# Mutating a minibinder against nascent polypeptide-associated complex protein

The target was the nascent polypeptide-associated complex protein from Euryarchaeota.

Target sequence: MAKKPAGMRGINPKAMNQMMKQMGIDSSEIENVEQVIIRTADTEIIFDDASVTKVAAPGMLTYQVVGNPREVPRETPIPEEDIALVAEQTGKSQDEARAALKETGGDLAEAIMKLSE

Starting binder sequence: SVKEKARKMREYVEELDPDDREVGEISIENSDLTNEDVVREVFYGIVEYLIARMKGLSPKEAIKFIAPQSPTKARIKKLLQERFQ

Here is the predicted structure of the unmutated complex.
């Protein structure tokens, strides 16, 4: 634990674990977590150094993720194959093809049209 | 038995420091502890709260870690958030 609060003696982990077993609740730390990513349609929530605890019971499963996340706009990776195709079809550079594909949300035909004067 | 599990849960909560004890007491007092599934879900929520506390979170922040997966935990979480702002 990063800090021991004044009330930690009142939280008896052994007694808690015994009651958890009696009630069919299991808790375990997920070790060596490097990153947690929660990806939505438009954003990603990223934890680079999260503490993750799995808590399971009949019909219920939760993961507690504790950390300081950052939220970024989600960018769909543009396949290198698509970049190369747009560059080849338009005679433009790979950087120009990448930018066009980004603007069109990955639509090859629209990116080609944009770059074709 | 359901009665014994509920009694042991009450005894465990009574040993907690004041802020954590209040969380447990509100959870217990607002629940029908004659139903084994309810007793399990009440304790599940208390465990989620205490795990977060043991990671160094304040009571207010730790309450946010109660997962509202069931009607019991959702109701308890709402009551606790109202009590602790």

All structures and binding effects here were computed rather than measured, and they may be mistaken.

## 1. Leu16→Phe

Leu16, in a binder loop, rested against target Ile11. With phenylalanine there, the variant ranked far lower than the starting design, which remained the template for further mutations. Phe16 found no lasting contact, and the binder shifted on the target. The larger, stiffer ring may have fitted this spot less well than leucine.

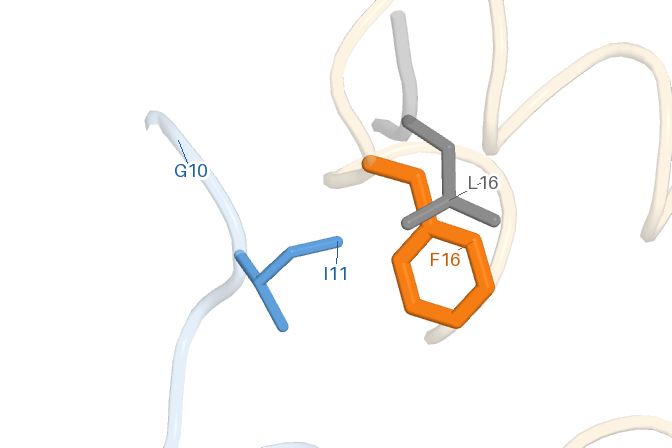
Leu16→Phe near target Gly10 and Ile11, with the old side chain in gray, the new one in orange and target residues in blue. These views use one predicted model apiece and draw its polar contacts as dashes; the discussion ignores those that don't recur across predictions.

## 2. Glu15→Gly/Val39→Ala

Glu15, in binder helix 1, only grazed target Gly10, while Val39, in helix 3, leaned on target Met23. The double mutant was predicted to bind better and became the template. Neither new residue held a contact, but binder Met9 reached target Met23, binder Val47 reached target Met19, and binder Tyr44 hydrogen-bonded to the backbone of target Pro58. Some other contacts lapsed. Smaller side chains may have let the helices settle differently, though neither mutation could be credited alone.

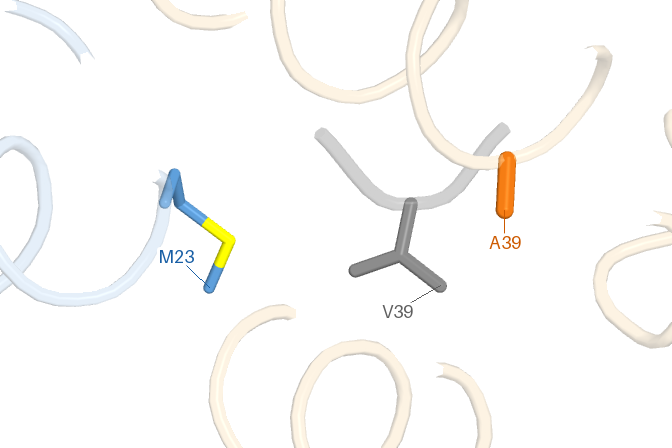
Val39→Ala beside target Met23.

## 3. Val38→Asp

Val38, in binder helix 3, had no regular partner on the target. Aspartate there ranked far lower. It made no contact either, while binder Val47 lost target Met19 and binder Ile51 lost target Met20. The effect was probably indirect, with the charge disturbing the binder's own packing.

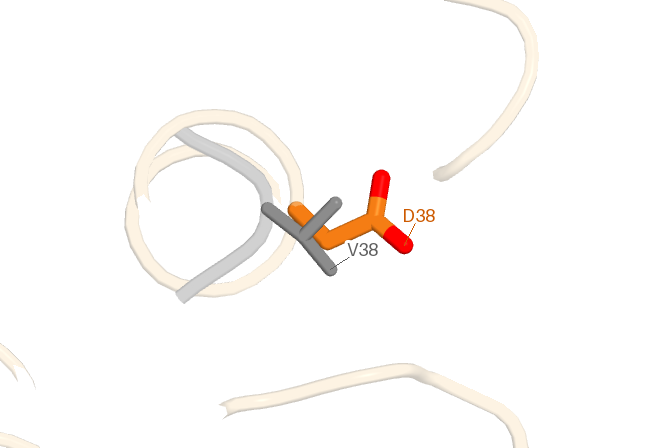
Val38→Asp, with no target residue near enough to be drawn.

## 4. Leu50→Met/Leu57→Phe

Leu50, in binder helix 3, touched target Met16, and Leu57, in the following loop, touched target Val66. The variant was predicted to bind far worse. It could not be placed reliably on the target, so no contacts were available to explain the drop or to separate the mutations.

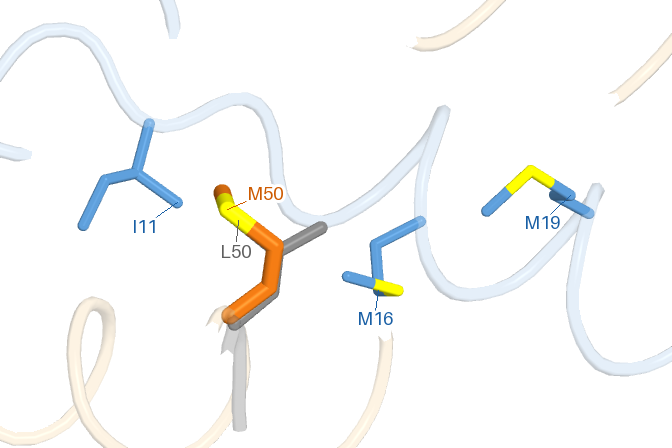
Leu50→Met with target Ile11, Met16 and Met19.

## 5. Lys5→Phe/Lys55→Leu

Lys5, in binder helix 1, lay against target Met23. Lys55, in helix 3, hydrogen-bonded to target Ser51 and Thr53 and touched Val66. Replacing both lysines gave a variant that ranked far lower, and its position on the target was uncertain. Leucine's side chain cannot form hydrogen bonds, a plausible cost, although Phe5 may also have contributed.

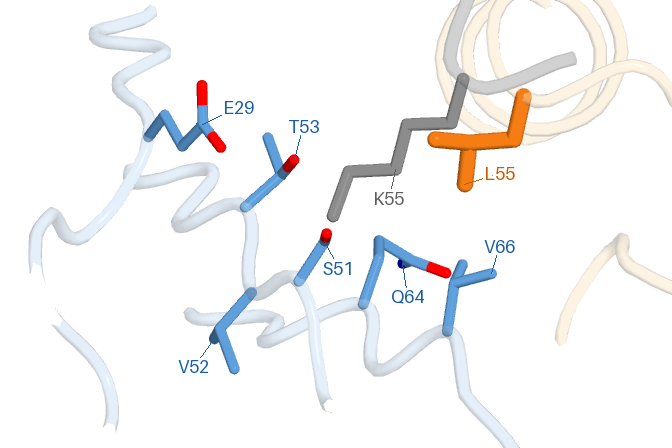
Lys55→Leu with target Glu29, Ser51, Thr53 and Val66.

## 6. Phe43→Ile/Lys55→Leu

In binder helix 3, Phe43 contacted target Met23, and Lys55 bonded to the hydroxyls of target Ser51 and Thr53. Predicted binding was far worse. Ile43 kept the Met23 contact, but Leu55 merely brushed target Gln64. The two variants sharing Leu55 suggested that this polar patch needed a hydrogen-bonding partner, though neither tested that mutation alone.

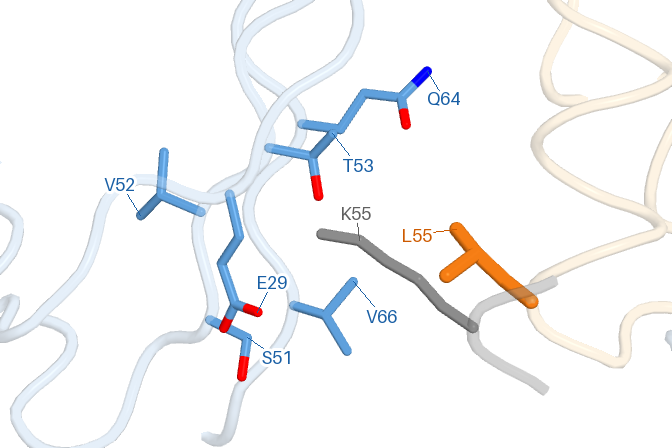
Lys55→Leu with target Glu29, Ser51, Thr53, Gln64 and Val66.

## 7. Met9→Ala/Glu48→Asp

Met9, in binder helix 1, nestled against target Met19 and Met23, and the backbone of Glu48, in helix 3, hydrogen-bonded to target Gln64. This pair of mutations ranked far lower. Asp48 preserved the backbone bond, whereas Ala9 reached neither methionine. Lost hydrophobic packing was a likely cause, but the shorter acid could have mattered too.

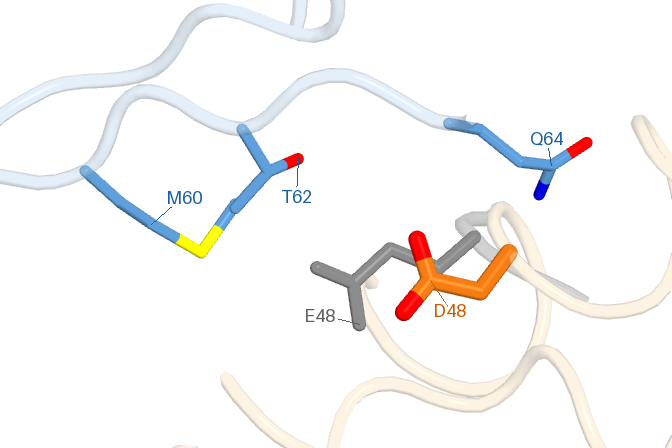
Glu48→Asp with target Met60, Thr62 and Gln64.

## 8. Phe65→Tyr

Phe65, in binder helix 4, lay across Gln64, Val65 and Val66 of a target strand. The tyrosine variant was predicted to bind worse. Its ring kept Gln64 and Val66 but lost Val65. The added hydroxyl gained no hydrogen bond to the target and may have nudged the ring out of place.

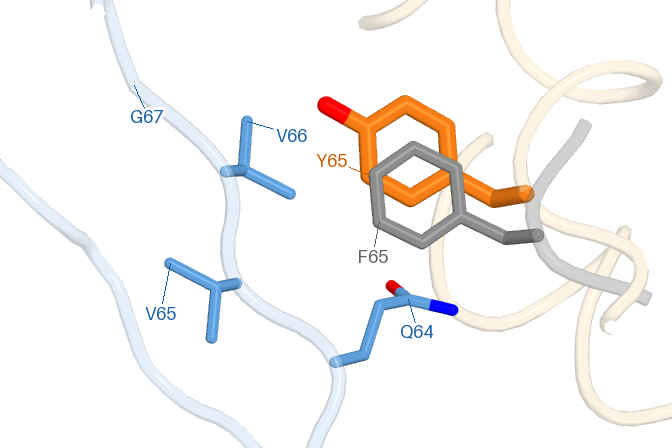
Phe65→Tyr along target Gln64, Val65, Val66 and Gly67.

## 9. Glu48→Lys/Ala52→Thr

Both binder residues faced target Gln64 from helix 3, Glu48 bonding through its backbone and Ala52 making only glancing contact. The variant ranked lower. Lys48 lay against target Val55, Thr62 and Gln64, and Thr52 hydrogen-bonded to Gln64. However, the backbone bond disappeared, as did binder Ile51's contacts with target Met20 and Gln64. The new interactions apparently did not repay those losses.

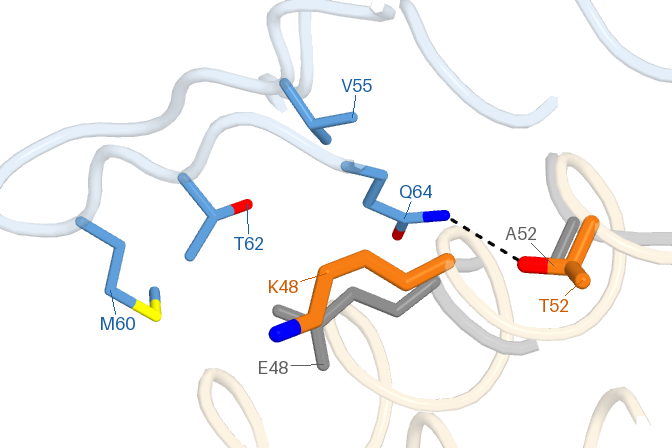
Glu48→Lys/Ala52→Thr with target Val55, Met60, Thr62 and Gln64.

## 10. Tyr44→Ile/Leu50→Ile

In binder helix 3, Tyr44 touched target Ile25, Ala57 and Met60 and bonded to the Pro58 backbone, while Leu50 touched target Met16. With two isoleucines, the design was predicted to bind worse. Ile44 retained target Ile25 and Met60, and Ile50 added target Ile11, but binder Met9 and Val47 lost contacts. Branching near the backbone may have altered how the helix sat, and either mutation could have been responsible.

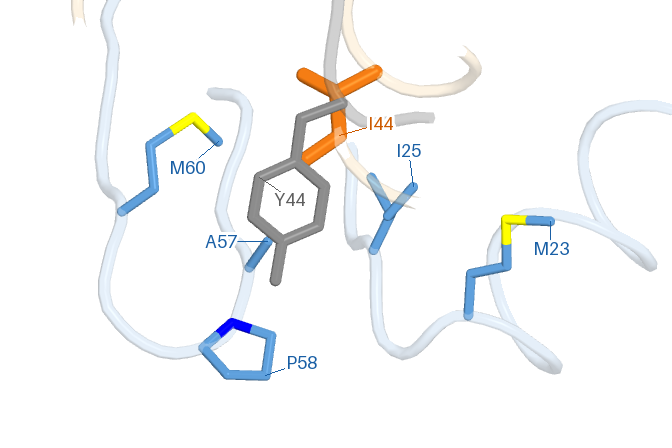
Tyr44→Ile with target Ile25, Ala57, Pro58 and Met60.

## 11. Glu48→Pro/Leu50→Ile

Binder Glu48 made its backbone bond to target Gln64, and binder Leu50 met target Met16. The variant ranked lower than the template. Both interactions survived, but binder Phe43 moved from target Met23 to Ile25 and Val55. Proline may have distorted helix 3, although Ile50, shared with the previous variant, was also a suspect.

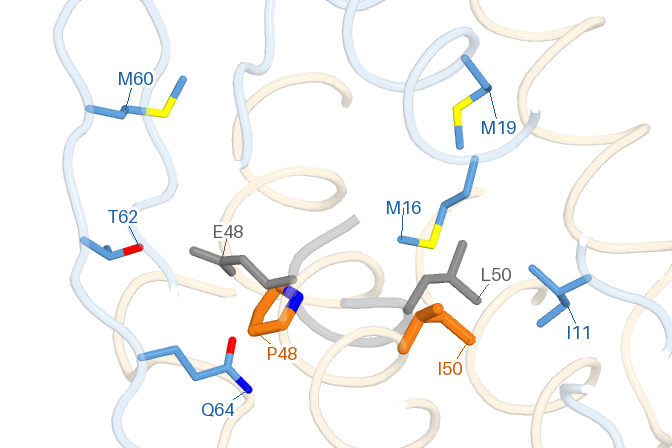
Glu48→Pro/Leu50→Ile with target Ile11, Met16, Thr62 and Gln64.

## 12. Leu16→Pro/Asp20→Pro

In this template, the binder's loop residue Leu16 just skimmed target Gly10, and Asp20, in helix 2, skimmed target Ile11. The double proline variant was predicted to bind far worse. No dependable binding pose emerged. Proline restricts the backbone and removes an amide hydrogen, so one or both mutations may have bent this stretch out of shape.

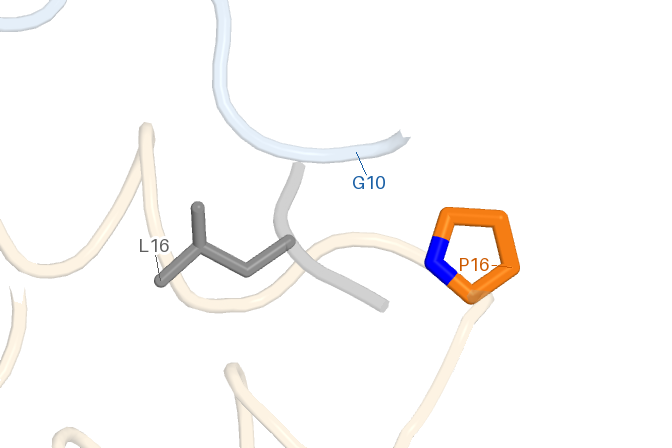
Leu16→Pro near target Gly10, with the variant overlaid on the template's pose.

## 13. Tyr12→His

Tyr12, in binder helix 1, covered Ala15, Met16 and Met19 of a target helix. Histidine in its place ranked far lower. His12 kept only Met19, and nearby binder Met9 lost target Met19 and Met23. The smaller, more polar ring probably covered this hydrophobic surface poorly.

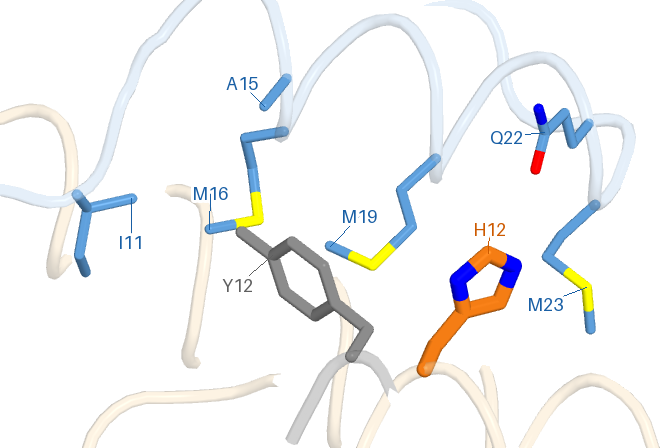
Tyr12→His with target Ala15, Met16, Met19 and Met23.

## 14. Tyr44→Val

Binder Tyr44 sat among target Ile25, Ala57 and Met60, hydrogen-bonded to the Pro58 backbone. The valine variant ranked higher and became the template, retaining Gly15 and Ala39. Val44 kept only Ile25 and Met60, and binder Val47 and Ile51 shed some contacts. However, binder Tyr12 and Leu16 now pressed against target Ile11, with Tyr12 also bonding to its backbone.

Removing the bulky ring may have let the binder settle toward that target loop. The similar Ile44 in variant 10 might have been held back by its extra carbon or by the accompanying Ile50.

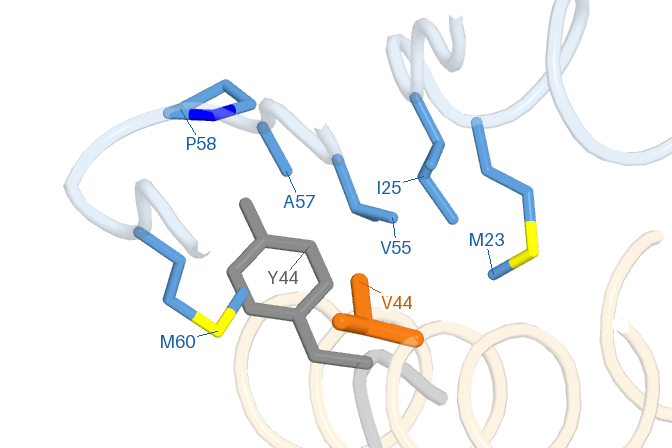
Tyr44→Val with target Ile25, Val55, Ala57, Pro58 and Met60.

## 15. Val38→Asp

Binder Val38 still had no stable target contact in the new template. The aspartate variant was predicted to bind worse. Asp38 stayed clear of the target, and despite gains elsewhere, binder Tyr12 and Leu16 let go of target Ile11. As in variant 3, an indirect effect on the binder's shape seemed likely.

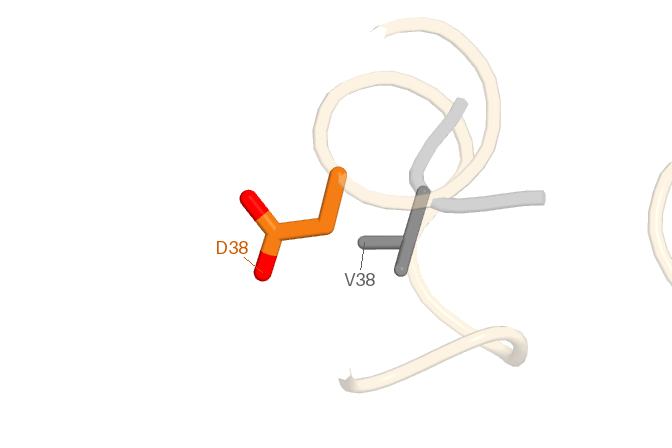
Val38→Asp, with no target residue within drawing distance.

## 16. Ala39→Tyr

Ala39, in binder helix 3, hardly reached target Met23. With tyrosine there, the design ranked lower. Tyr39 made contact with Met23, while binder Met9 lost it. The large ring may have displaced a more useful interaction, consistent with the earlier gain when this position was made smaller alongside Glu15→Gly.

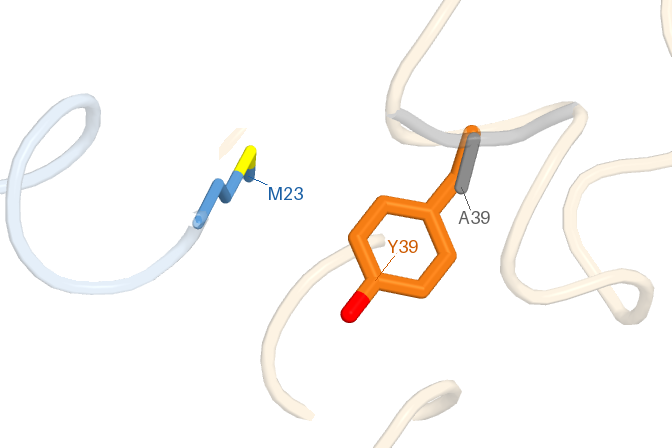
Ala39→Tyr beside target Met23.

## 17. Phe84→Trp

Phe84, in binder helix 5, made no persistent contact with the target. Predicted binding was essentially unchanged with tryptophan, and the template was kept. Trp84 also stayed off the interface, where exchanging one aromatic ring for another presumably mattered little.

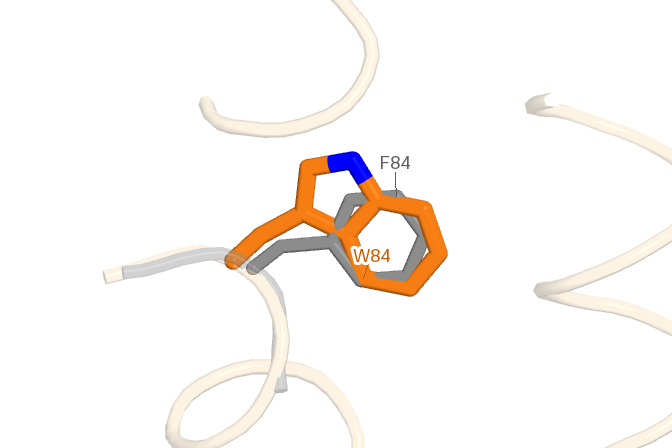
Phe84→Trp, with no target residue close enough to show.

## 18. Leu16→Phe

Binder Leu16 once again rested on target Ile11. Phenylalanine ranked lower in this template. Unlike in variant 1, Phe16 held on to Ile11, but binder Tyr12 lost both its packing and its hydrogen bond there, and binder Met9 lost target Met23. The ring may have crowded its neighbor away from the target loop.

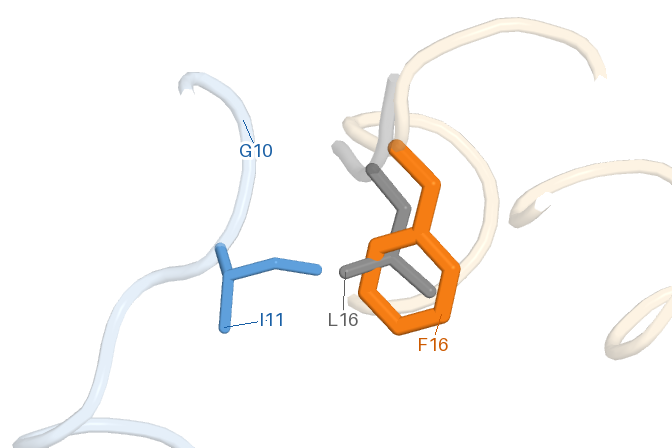
Leu16→Phe near target Gly10 and Ile11.

## 19. Tyr12→Met

Binder Tyr12 touched target Ile11, Ala15 and Met16 and bonded to the Ile11 backbone. The methionine variant was predicted to bind far worse. Met12 only brushed target Met19, and binder Val47 lost target Met16. Together with the histidine result, this suggested that the site favored tyrosine's broad ring and perhaps its hydroxyl.

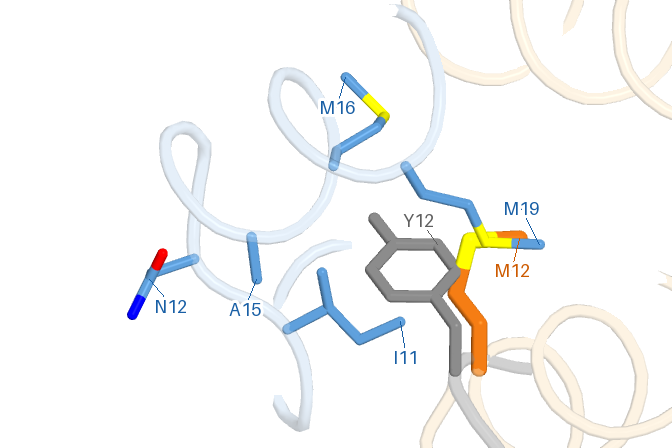
Tyr12→Met with target Ile11, Ala15, Met16 and Met19.

## The final design and what the target favored

The best design was variant 14, carrying Glu15→Gly/Val39→Ala/Tyr44→Val. It was predicted to bind far better than the starting design, and its interface was modelled with confidence.

Final binder sequence: SVKEKARKMREYVEGLDPDDREVGEISIENSDLTNEDVAREVFVGIVEYLIARMKGLSPKEAIKFIAPQSPTKARIKKLLQERFQ

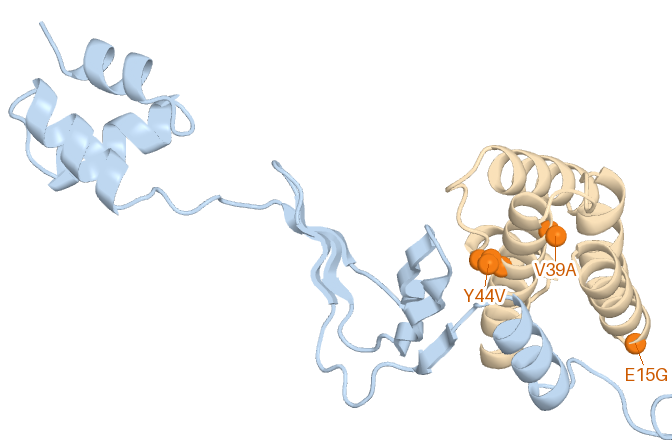
The final complex, with the target in pale blue, the binder in pale orange and the side chains that differ from the start as orange spheres.

The predictions favored hydrophobic cover for the target's Ile11, Ile25 and methionine-rich helix. Binder Met9, Tyr12 and Leu16 supplied part of it, and Phe43, Val47, Leu50 and Met54 added more from helix 3. Single mutations supported tyrosine at 12 and leucine at 16. Against the target's strands, the models favored phenylalanine at binder position 65 and, on evidence from paired mutations only, glutamate at 48 and lysine at 55. In the final design, Glu48 bonded to target Thr62 and Gln64, while Lys55 bonded to target Ser51 and Thr53 and formed a salt bridge with Glu29.

Smaller side chains were preferred at binder positions 39 and 44, where alanine and valine each outranked tyrosine. The predictions argued against aspartate at 38, added aromatic bulk at 16 or 39 and, less directly, trimming Met9, replacing Leu50 or putting prolines near the interface. They favored preserving the existing network of contacts over adding one at a neighbor's expense.